The target is a DUF6950 domain-containing protein.

Target sequence: MVRRDDWEARLGRFIADNRARPFEWGQHDCILMACAAVEAMTGFDAAKAYRGQYTDRAGSAKALRELGEGTLLKTVDAVFKRKPPSFAQRGDLVWFAGSVGVCMGAQGLFVGEERLADKAGLTMREGLIAIPRRDFVKAWAV

Starting binder sequence: MDEEEIEEVEKVINKIQNGEMDKNQIYDFLEKMLKKAKKKGFKKMVKLLEKVIKKEAPGYVLEVLKEYRELLKQ

Structure prediction before any mutation:
């Protein structure tokens, strides 16, 4: 797959549109968000067969066994080419805490929630969370 | 008893840092820890685990496991 000429603008628009979108199994989860970003940049939807096929974590695991390569990691490895995480570029895929996200340069964006530090420590913000590039464990070229 | 559990938590932390666990495996382990925390009466840890599991907060997975590990050492 090849990035479109205006991939940076498309990626930026995708992120803006989904920044606060909450996690939802089978509609907007870590791999589906990552593949939607890839689709925005390239026109190719690597996750087409997965969308709408599961509604919970057990269903996600079953989908990976039946439609993918058994695990999320092996499934991502089957579609995208590994590269050192220190060489991740904007738009590449990155791995942290068992999840796949999108590299934006100094940070990677992942679907989830994060605890807000300025309250009782129990307030959660939903959407794309930022993980610093030094925490990327794996990366794939897009 | 607690020593064995501390070692189990440390092993999982290392696997996550090495990229050897996916989200489903990690959250299965968090649910296991939630059950144990309930039996131990770790009320604040139970509330945190329930929130993190229900909402899936990948930015806090390692932090939560490290907090649980330190609580077990007390």
């Amino acid at each position: 797959m090849v990035r479109r000429d205006d991939w940076e603008a498309r990626l930026g628009r995708f992120i803006a549109d989904n920044r606060a979108r909450p996690f939802e199994w089978g509609q907007h989860d870590c791999i589906l968000m990552a593949c939607a970003a890839v689709e925005a940049m390239t026109g190719f939807d690597a996750a087409k067969a997965y969308r709408g096929q599961y509604t919970d974590r057990a269903g996600s695991a079953k989908a990976l066994r039946e439609l993918g390569e058994g695990t999320l990691l092996k499934t991502v490895d089957a579609v995208f080419k590994r590269k050192p995480p220190s060489f991740a570029q904007r738009g590449d895929l990155v791995w942290f805490a068992g999840s796949v996200g999108v590299c934006m340069g100094a940070q990677g964006l992942f679907v989830g929630e994060e605890r807000l530090a300025d309250k009782a420590g129990l307030t959660m913000r939903e959407g794309l969370i930022a993980i610093p590039r030094r925490d990327f464990v794996k990366a794939w070229a897009v | 008893m607690d020593e064995e559990e501390i070692e189990e938590v440390e092993k999982v932390i290392n696997k996550i840092q090495n990229g050897e666990m996916d989200k489903n495996q990690i959250y299965d382990f968090l649910e296991k820890m939630l059950k144990k925390a309930k039996k131990k009466g770790f009320k604040k840890m139970v509330k945190l685990l329930e929130k993190v599991i229900k909402k899936e907060a990948p930015g806090y997975v390692l932090e939560v496991l490290k907090e649980y590990r330190e609580l077990l050492k007390q």

All structures and binding effects described here come from computation, and none has been measured.

The first mutant combines Q17K and K23N and is predicted to strengthen binding. Position 17, in the binder's first helix, only grazes the target's V137 with either side chain. In the second helix, K23 lies against the target's W25 and forms a backbone hydrogen bond with its G98, whereas the shorter asparagine simply rests on G98. The binder's D28 also loses its salt bridge to the target's R57. These contacts do not explain the gain, and neither substitution can be credited alone. Both are carried forward in the baseline, the best design so far.

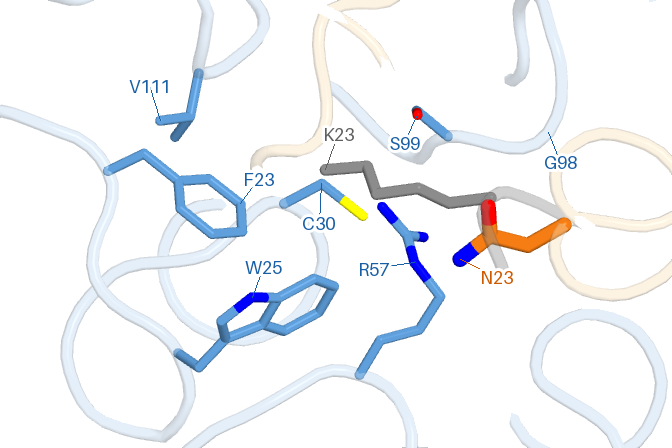
K23N amid the target's F23, W25, R57 and G98, with the old side chain in gray, the new one in orange and target residues in blue. Throughout, dashed lines are the polar contacts of just the one model drawn; the text counts only contacts that most of the models share.

G59A, in the binder's fourth helix, is predicted to diminish binding. Alanine, like glycine, makes only glancing contact with the target's F96, I129 and I131, while the binder's E56 loses a hydrogen bond to the backbone of the target's C30. The added methyl group may shift the binder without finding useful packing of its own.

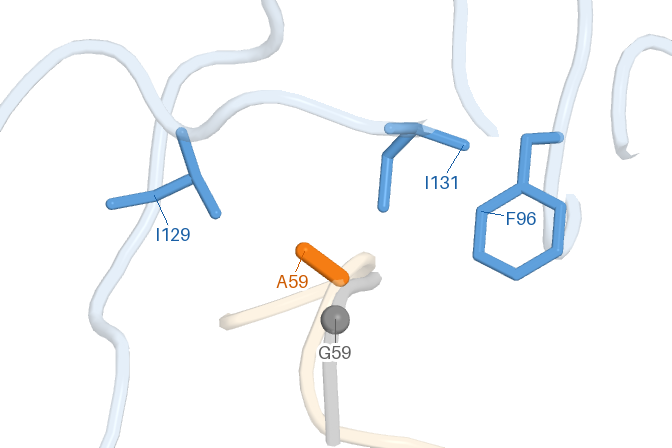
G59A beside the target's F96, I129 and I131.

Pairing K17E with D22S gives a large predicted loss. In the baseline, K17 skims the target's V137 and the loop residue D22 skims its T71. The mutant reverses one charge and removes another, but it cannot be placed reliably on the target, and the slight original contacts offer no explanation.

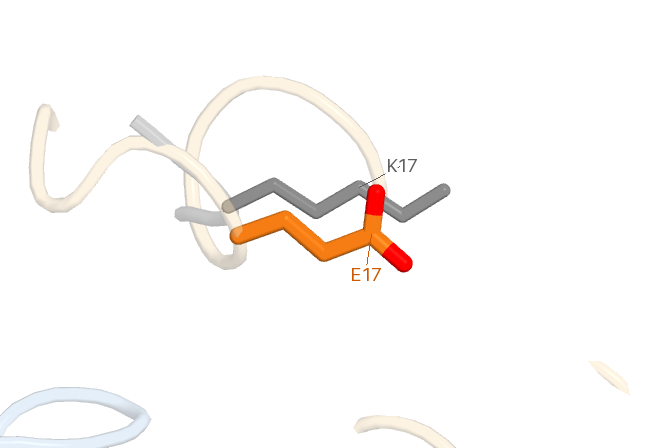
K17E, with no target residue near enough to be drawn.

With N24Y and K55Q, the modelled interface deteriorates. N24, in the second helix, hardly reaches the target's A61, but the loop residue K55 lies against the target's F23 and forms salt bridges with its E113 and E126. Neutral glutamine cannot reproduce that charge pairing. This is a plausible cause, although the mutant's position is uncertain and the bulky tyrosine may contribute. The baseline stays as it is.

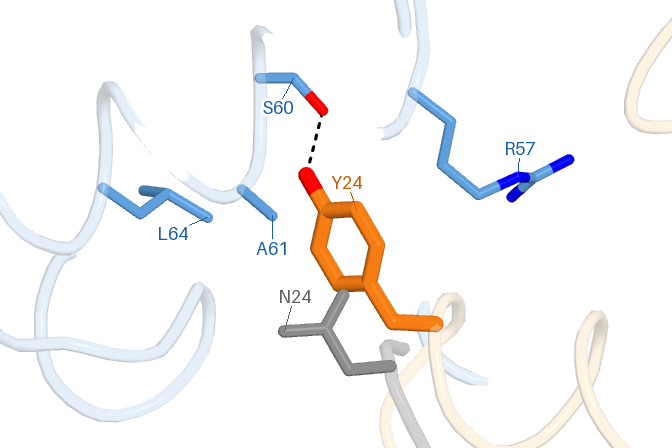
N24Y near the target's R57, S60, A61 and L64.

K54L together with E56D is predicted to weaken binding. K54, at the end of the third helix, brushes the target's W25. In the following loop, E56 nestles against the target's F23, W25 and C30 and hydrogen-bonds to the C30 backbone. Aspartate is one methylene shorter and may not span this site, but no dependable binding geometry emerges to confirm it.

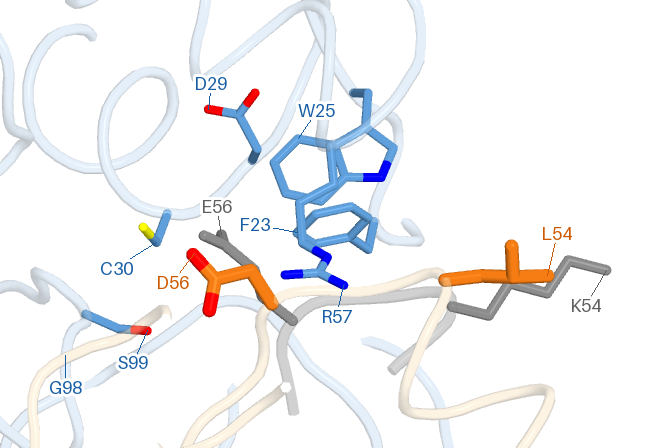
E56D and K54L with the target's F23, W25, C30 and R57.

A57S is predicted to boost binding. The binder's alanine, in the loop before the fourth helix, has no lasting contact with the target, whereas serine forms a hydrogen bond to the backbone of the target's E113. A hydroxyl can satisfy an exposed backbone group while adding very little bulk, which is the likely source of the gain. S57 joins the baseline.

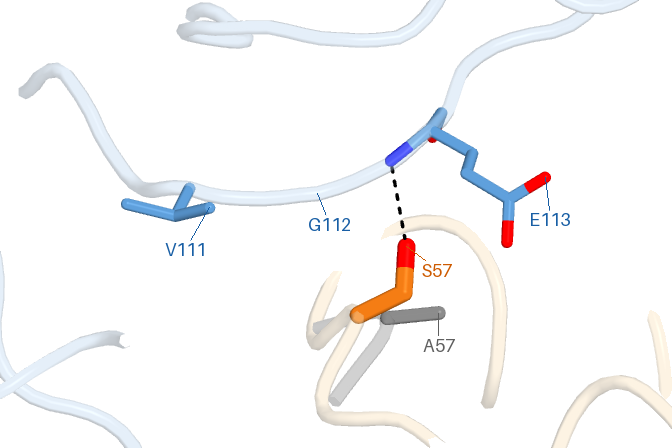
A57S next to the target's V111, G112 and E113.

The mutant carrying I16M and G19S is predicted to weaken binding sharply. I16, in the first helix, sits against the target's A97, and the loop residue G19 lies at the fringe of the target's V137 and K138. Methionine is more flexible than isoleucine, and serine tolerates fewer backbone conformations than glycine. Either could matter, but the mutant's placement is too uncertain to tell.

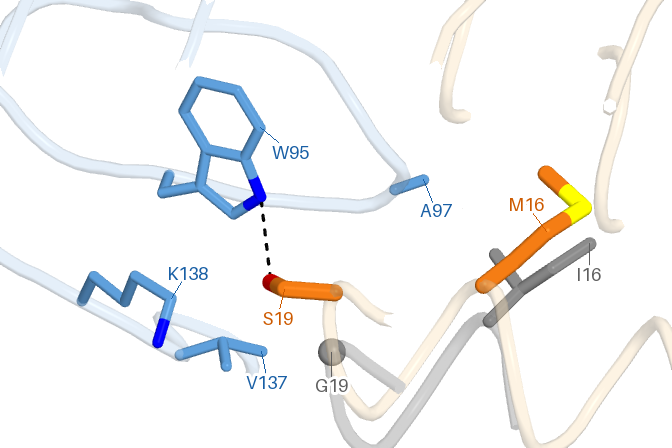
G19S and I16M near the target's W95, A97, V137 and K138.

A large predicted loss follows from E56V with P58V. E56 lies against the target's F23 and W25, while the shorter, branched valine only grazes F23 and V111. At the start of the fourth helix, V58 keeps proline's contacts with the target's F96, S99 and F110 and adds A97. Elsewhere, the binder's D22 reaches the target's W95, D28 regains its salt bridge to the target's R57, and N23 trades packing on the target's G98 for a backbone hydrogen bond. These additions apparently cannot offset poorer aromatic packing at 56, the loss of proline's rigidity, or both.

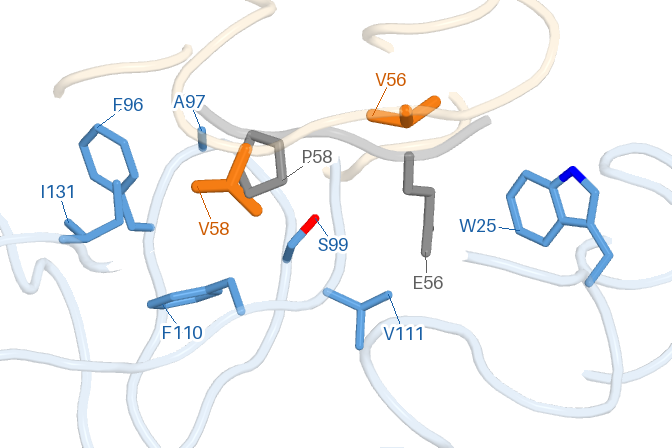
P58V and E56V among the target's W25, F96, A97, S99, F110 and V111.

When K55V is combined with S57R, the modelled interface deteriorates markedly. Valine still touches the target's F23 but loses lysine's salt bridge to E126. The binder's new arginine lies along the target's E113 and pairs with its charge, replacing serine's hydrogen bond to the backbone. A new salt bridge is evidently not enough to make up for what the two substitutions take from this loop.

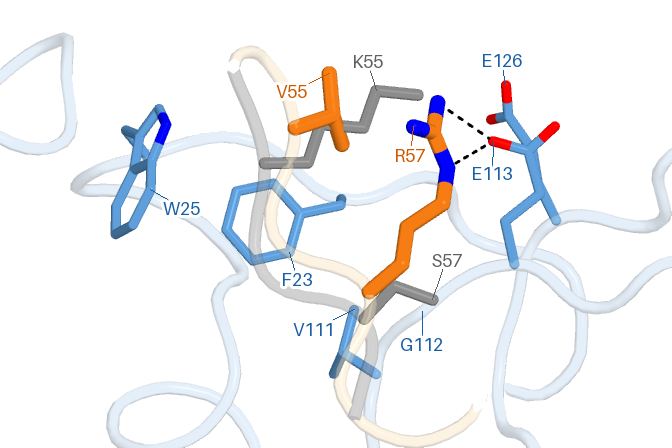
K55V and S57R facing the target's F23, W25, E113 and E126.

Y27F with E56D is predicted to diminish binding. In the second helix, phenylalanine rests against the target's R57 just as tyrosine does. D56 keeps contact with the target's F23 and gains a salt bridge to R57, to which the binder's N23 now also hydrogen-bonds, but it no longer reaches W25. The lost tryptophan contact may outweigh the new polar ones, though a role for the tyrosine hydroxyl cannot be excluded.

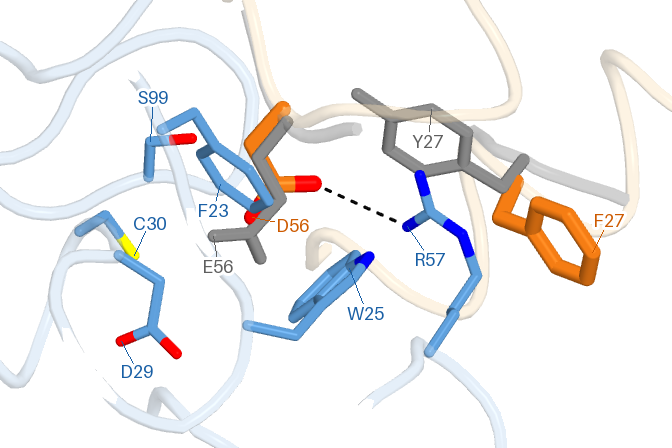
E56D and Y27F around the target's F23, W25 and R57.

For K55Y with E56D, the result is a large predicted loss. Tyrosine preserves the contact with the target's F23 but cannot form the salt bridge to E126. Aspartate again stays on F23 and lets go of W25, this time hydrogen-bonding to the target's S99. The pattern suggests that touching F23 is insufficient, and that the charge at 55, the reach at 56 or both are needed.

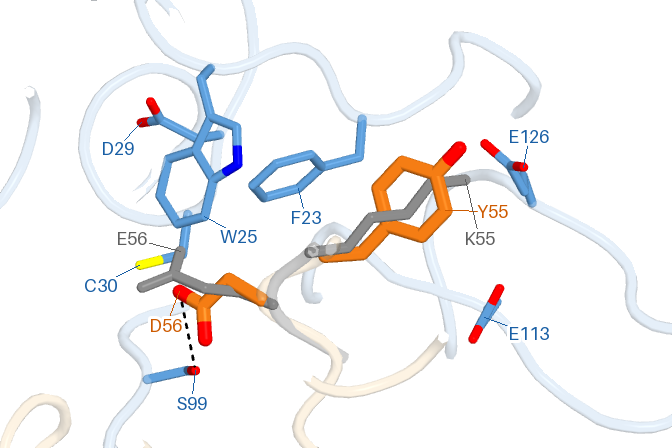
E56D and K55Y with the target's F23, W25, S99, E113 and E126.

P58L alone is predicted to diminish binding greatly. The binder's proline fits against the target's F96, S99 and F110, whereas the leucine mutant finds no trustworthy position on the target. Proline is compact, restrains the backbone and suits the start of a helix. Since the mutant containing V58 also fares badly, those properties probably matter more here than hydrophobicity alone.

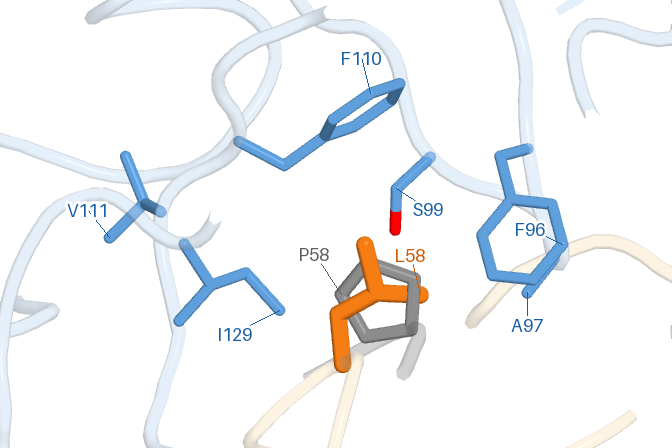
P58L among the target's F96, A97, S99, F110 and I129.

K55Y paired with L62I is predicted to weaken binding substantially. Tyrosine lies against the target's F23 and E113, again without the salt bridge to E126. In the fourth helix, isoleucine keeps leucine's contact with the target's F96. The missing charge is the more visible defect, although a β-branched residue may also sit less comfortably in the helix.

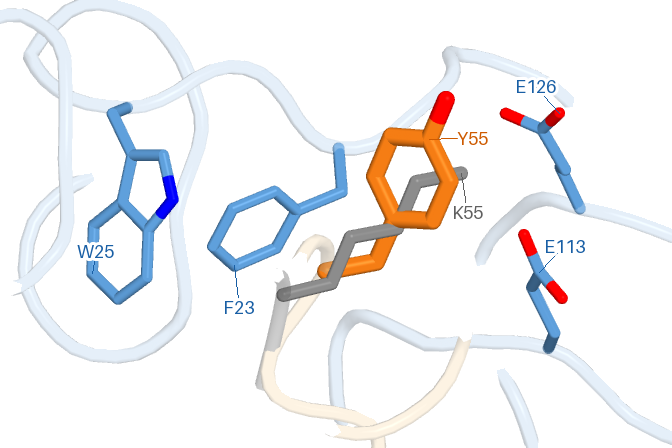
K55Y beside the target's F23, W25, E113 and E126.

The modelled interface deteriorates with E31M and L62W. Position 31, in the second helix, makes no sustained contact with the target either before or after. Tryptophan at 62 meets the target's F96, as leucine does, so the larger ring finds no new partner. The contacts leave the loss unexplained.

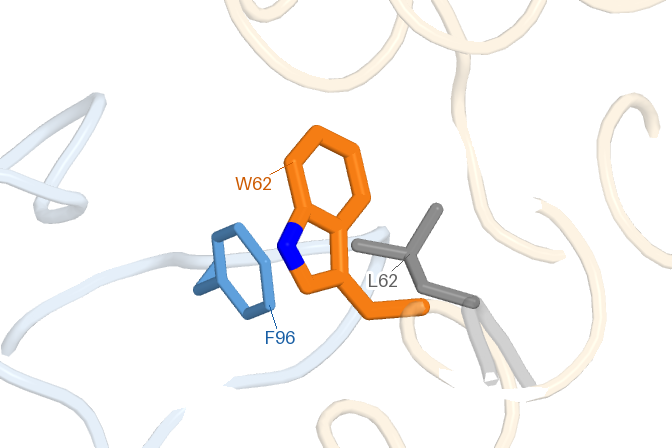
L62W against the target's F96.

L48E with L62Y brings a predicted loss. L48, in the third helix, has no regular partner on the target, while glutamate forms a salt bridge with the target's R115. Tyrosine at 62 retains the contact with the target's F96. The cost may lie in an aromatic ring fitting less well than leucine, or in a charge disturbing the binder's own packing at 48; the contacts do not settle it.

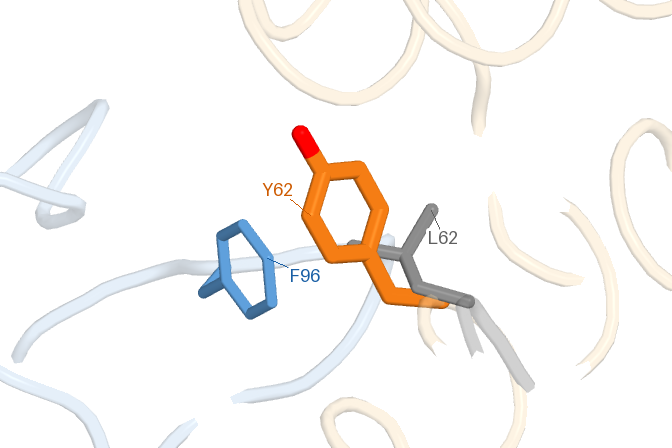
L62Y next to the target's F96.

On its own, K55L is predicted to weaken binding severely. Leucine leans on the target's E113, giving up both the F23 contact and the E126 salt bridge. The binder's N23 and K54 lose their contacts with the target's G98 and W25, respectively, while D22 and P58 pick up the target's W95 and I129. This substitution isolates the importance of K55. Glutamine, valine, tyrosine and leucine all appear in poorer designs, and their shared lack of positive charge is the simplest explanation.

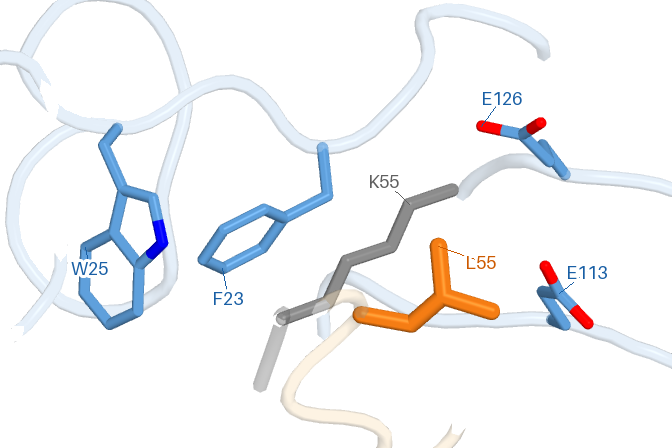
K55L near the target's F23, W25, E113 and E126.

I16T with the reversion S57A produces a large predicted loss. Threonine remains against the target's A97, while alanine touches the target's E113 without hydrogen-bonding to its backbone. The binder's K54 and K55 also lose their holds on the target's W25 and F23. Elsewhere, D22 gains packing and a hydrogen bond at the target's L72, and N23 swaps packing on the target's G98 for a backbone hydrogen bond. The outcome agrees with the earlier benefit of serine, though the more polar residue at 16 may add to the loss.

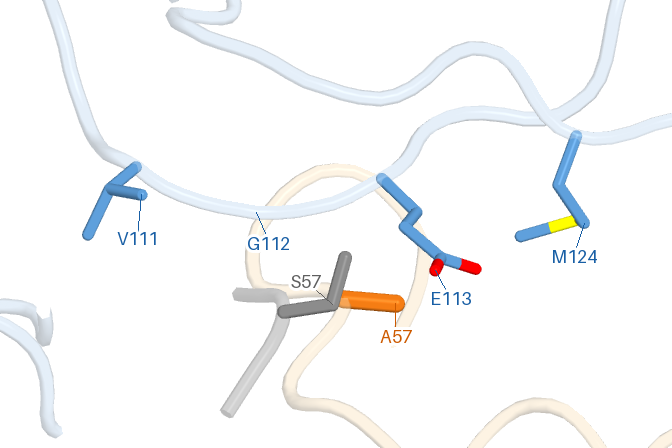
S57A alongside the target's V111, G112, E113 and M124.

Q25E together with E63P is predicted to boost binding greatly. Position 25, in the second helix, has no persistent target contact in either form, and proline in the fourth helix gives up glutamate's faint contact with the target's R115. The new interactions arise elsewhere. The backbone of the binder's G19 hydrogen-bonds to the target's K138, and D22 hydrogen-bonds to the target's T71 and the backbone of L73. Meanwhile, N23 and P58 cease to rest on the target's G98 and F96. The substitutions may act indirectly, perhaps with proline reshaping its helix, but their effects cannot be separated. Both enter the baseline.

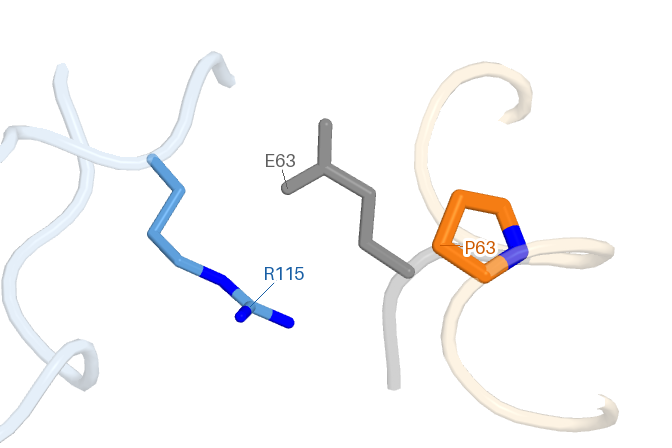
E63P near the target's R115.

With N23L and L48N, the modelled interface deteriorates steeply. N23 rests on the target's L72 and hydrogen-bonds to the backbone of G98; leucine touches both but lacks that bond. N48 loses leucine's light contacts with the target's R115, L122 and M124. The binder's D22 trades its T71 hydrogen bond and L73 packing for T71 packing and a bond to the L72 backbone. I53 loses a backbone hydrogen bond to the target's R57, while E31 gains a salt bridge there. Either the lost amide at 23 or the lost hydrophobic side chain at 48 could be responsible.

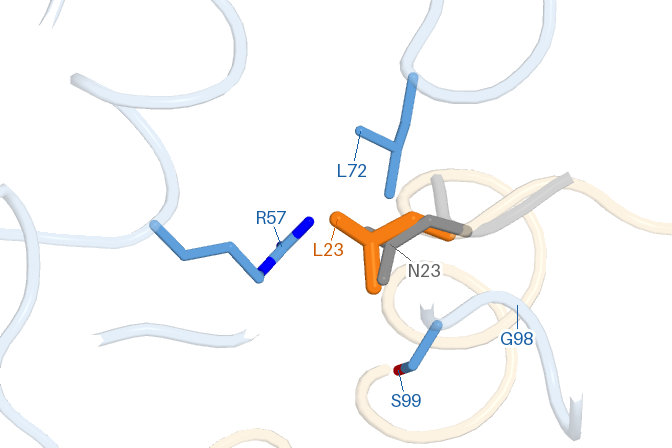
N23L among the target's R57, L72, G98 and S99.

The best design overall carries Q17K, K23N, Q25E, A57S and E63P. It is predicted to bind far more strongly than the starting binder, and its interface is modelled with confidence.

Final binder sequence: MDEEEIEEVEKVINKIKNGEMDNNEIYDFLEKMLKKAKKKGFKKMVKLLEKVIKKESPGYVLPVLKEYRELLKQ

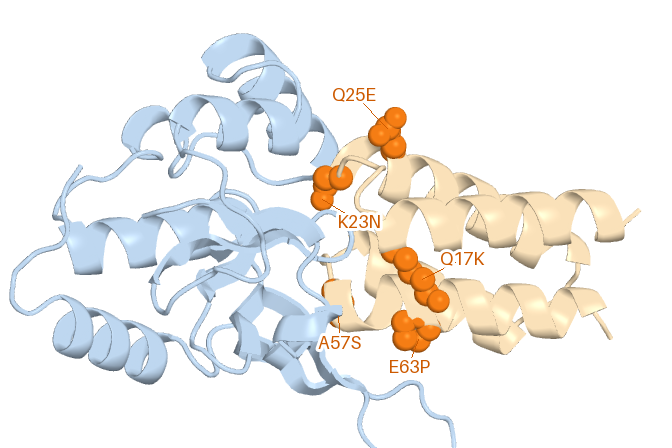
The final complex, with the target in pale blue, the binder in pale orange and the side chains that differ from the start as orange spheres.

Against this target, the predictions favor a precise fit from binder positions 55 to 59. Position 55 calls for a long, positive side chain that lies on the target's F23 and pairs with E126. Glutamate at 56 reaches the target's F23, W25 and R57, and serine at 57 bonds to the target's E113 backbone. Proline is preferred at 58, against the target's S99, F110 and I129, followed by glycine at 59. Single substitutions support the choices at 55, 57, 58 and 59, while the case for 56 rests on paired ones.

Around this core, the predictions favor aliphatic residues at 16 and 62, facing the target's A97 and F96, and retaining G19, D22 and N23 for hydrogen bonds to the target's K138, T71, L73 and G98. E25 and P63 are favored as a pair, although neither steadily touches the target. The binder's Y60 and E67, which engage the target's R115, and K44, K47 and K51, which line its A120, L122 and M124, also carry the interface but were never varied. The changes to avoid are neutralizing 55, shortening 56, enlarging 58 or 59, and probably putting an aromatic ring at 62 or a polar residue at 48. An added salt bridge is no assurance of a predicted gain when it comes at the expense of existing packing or hydrogen bonds.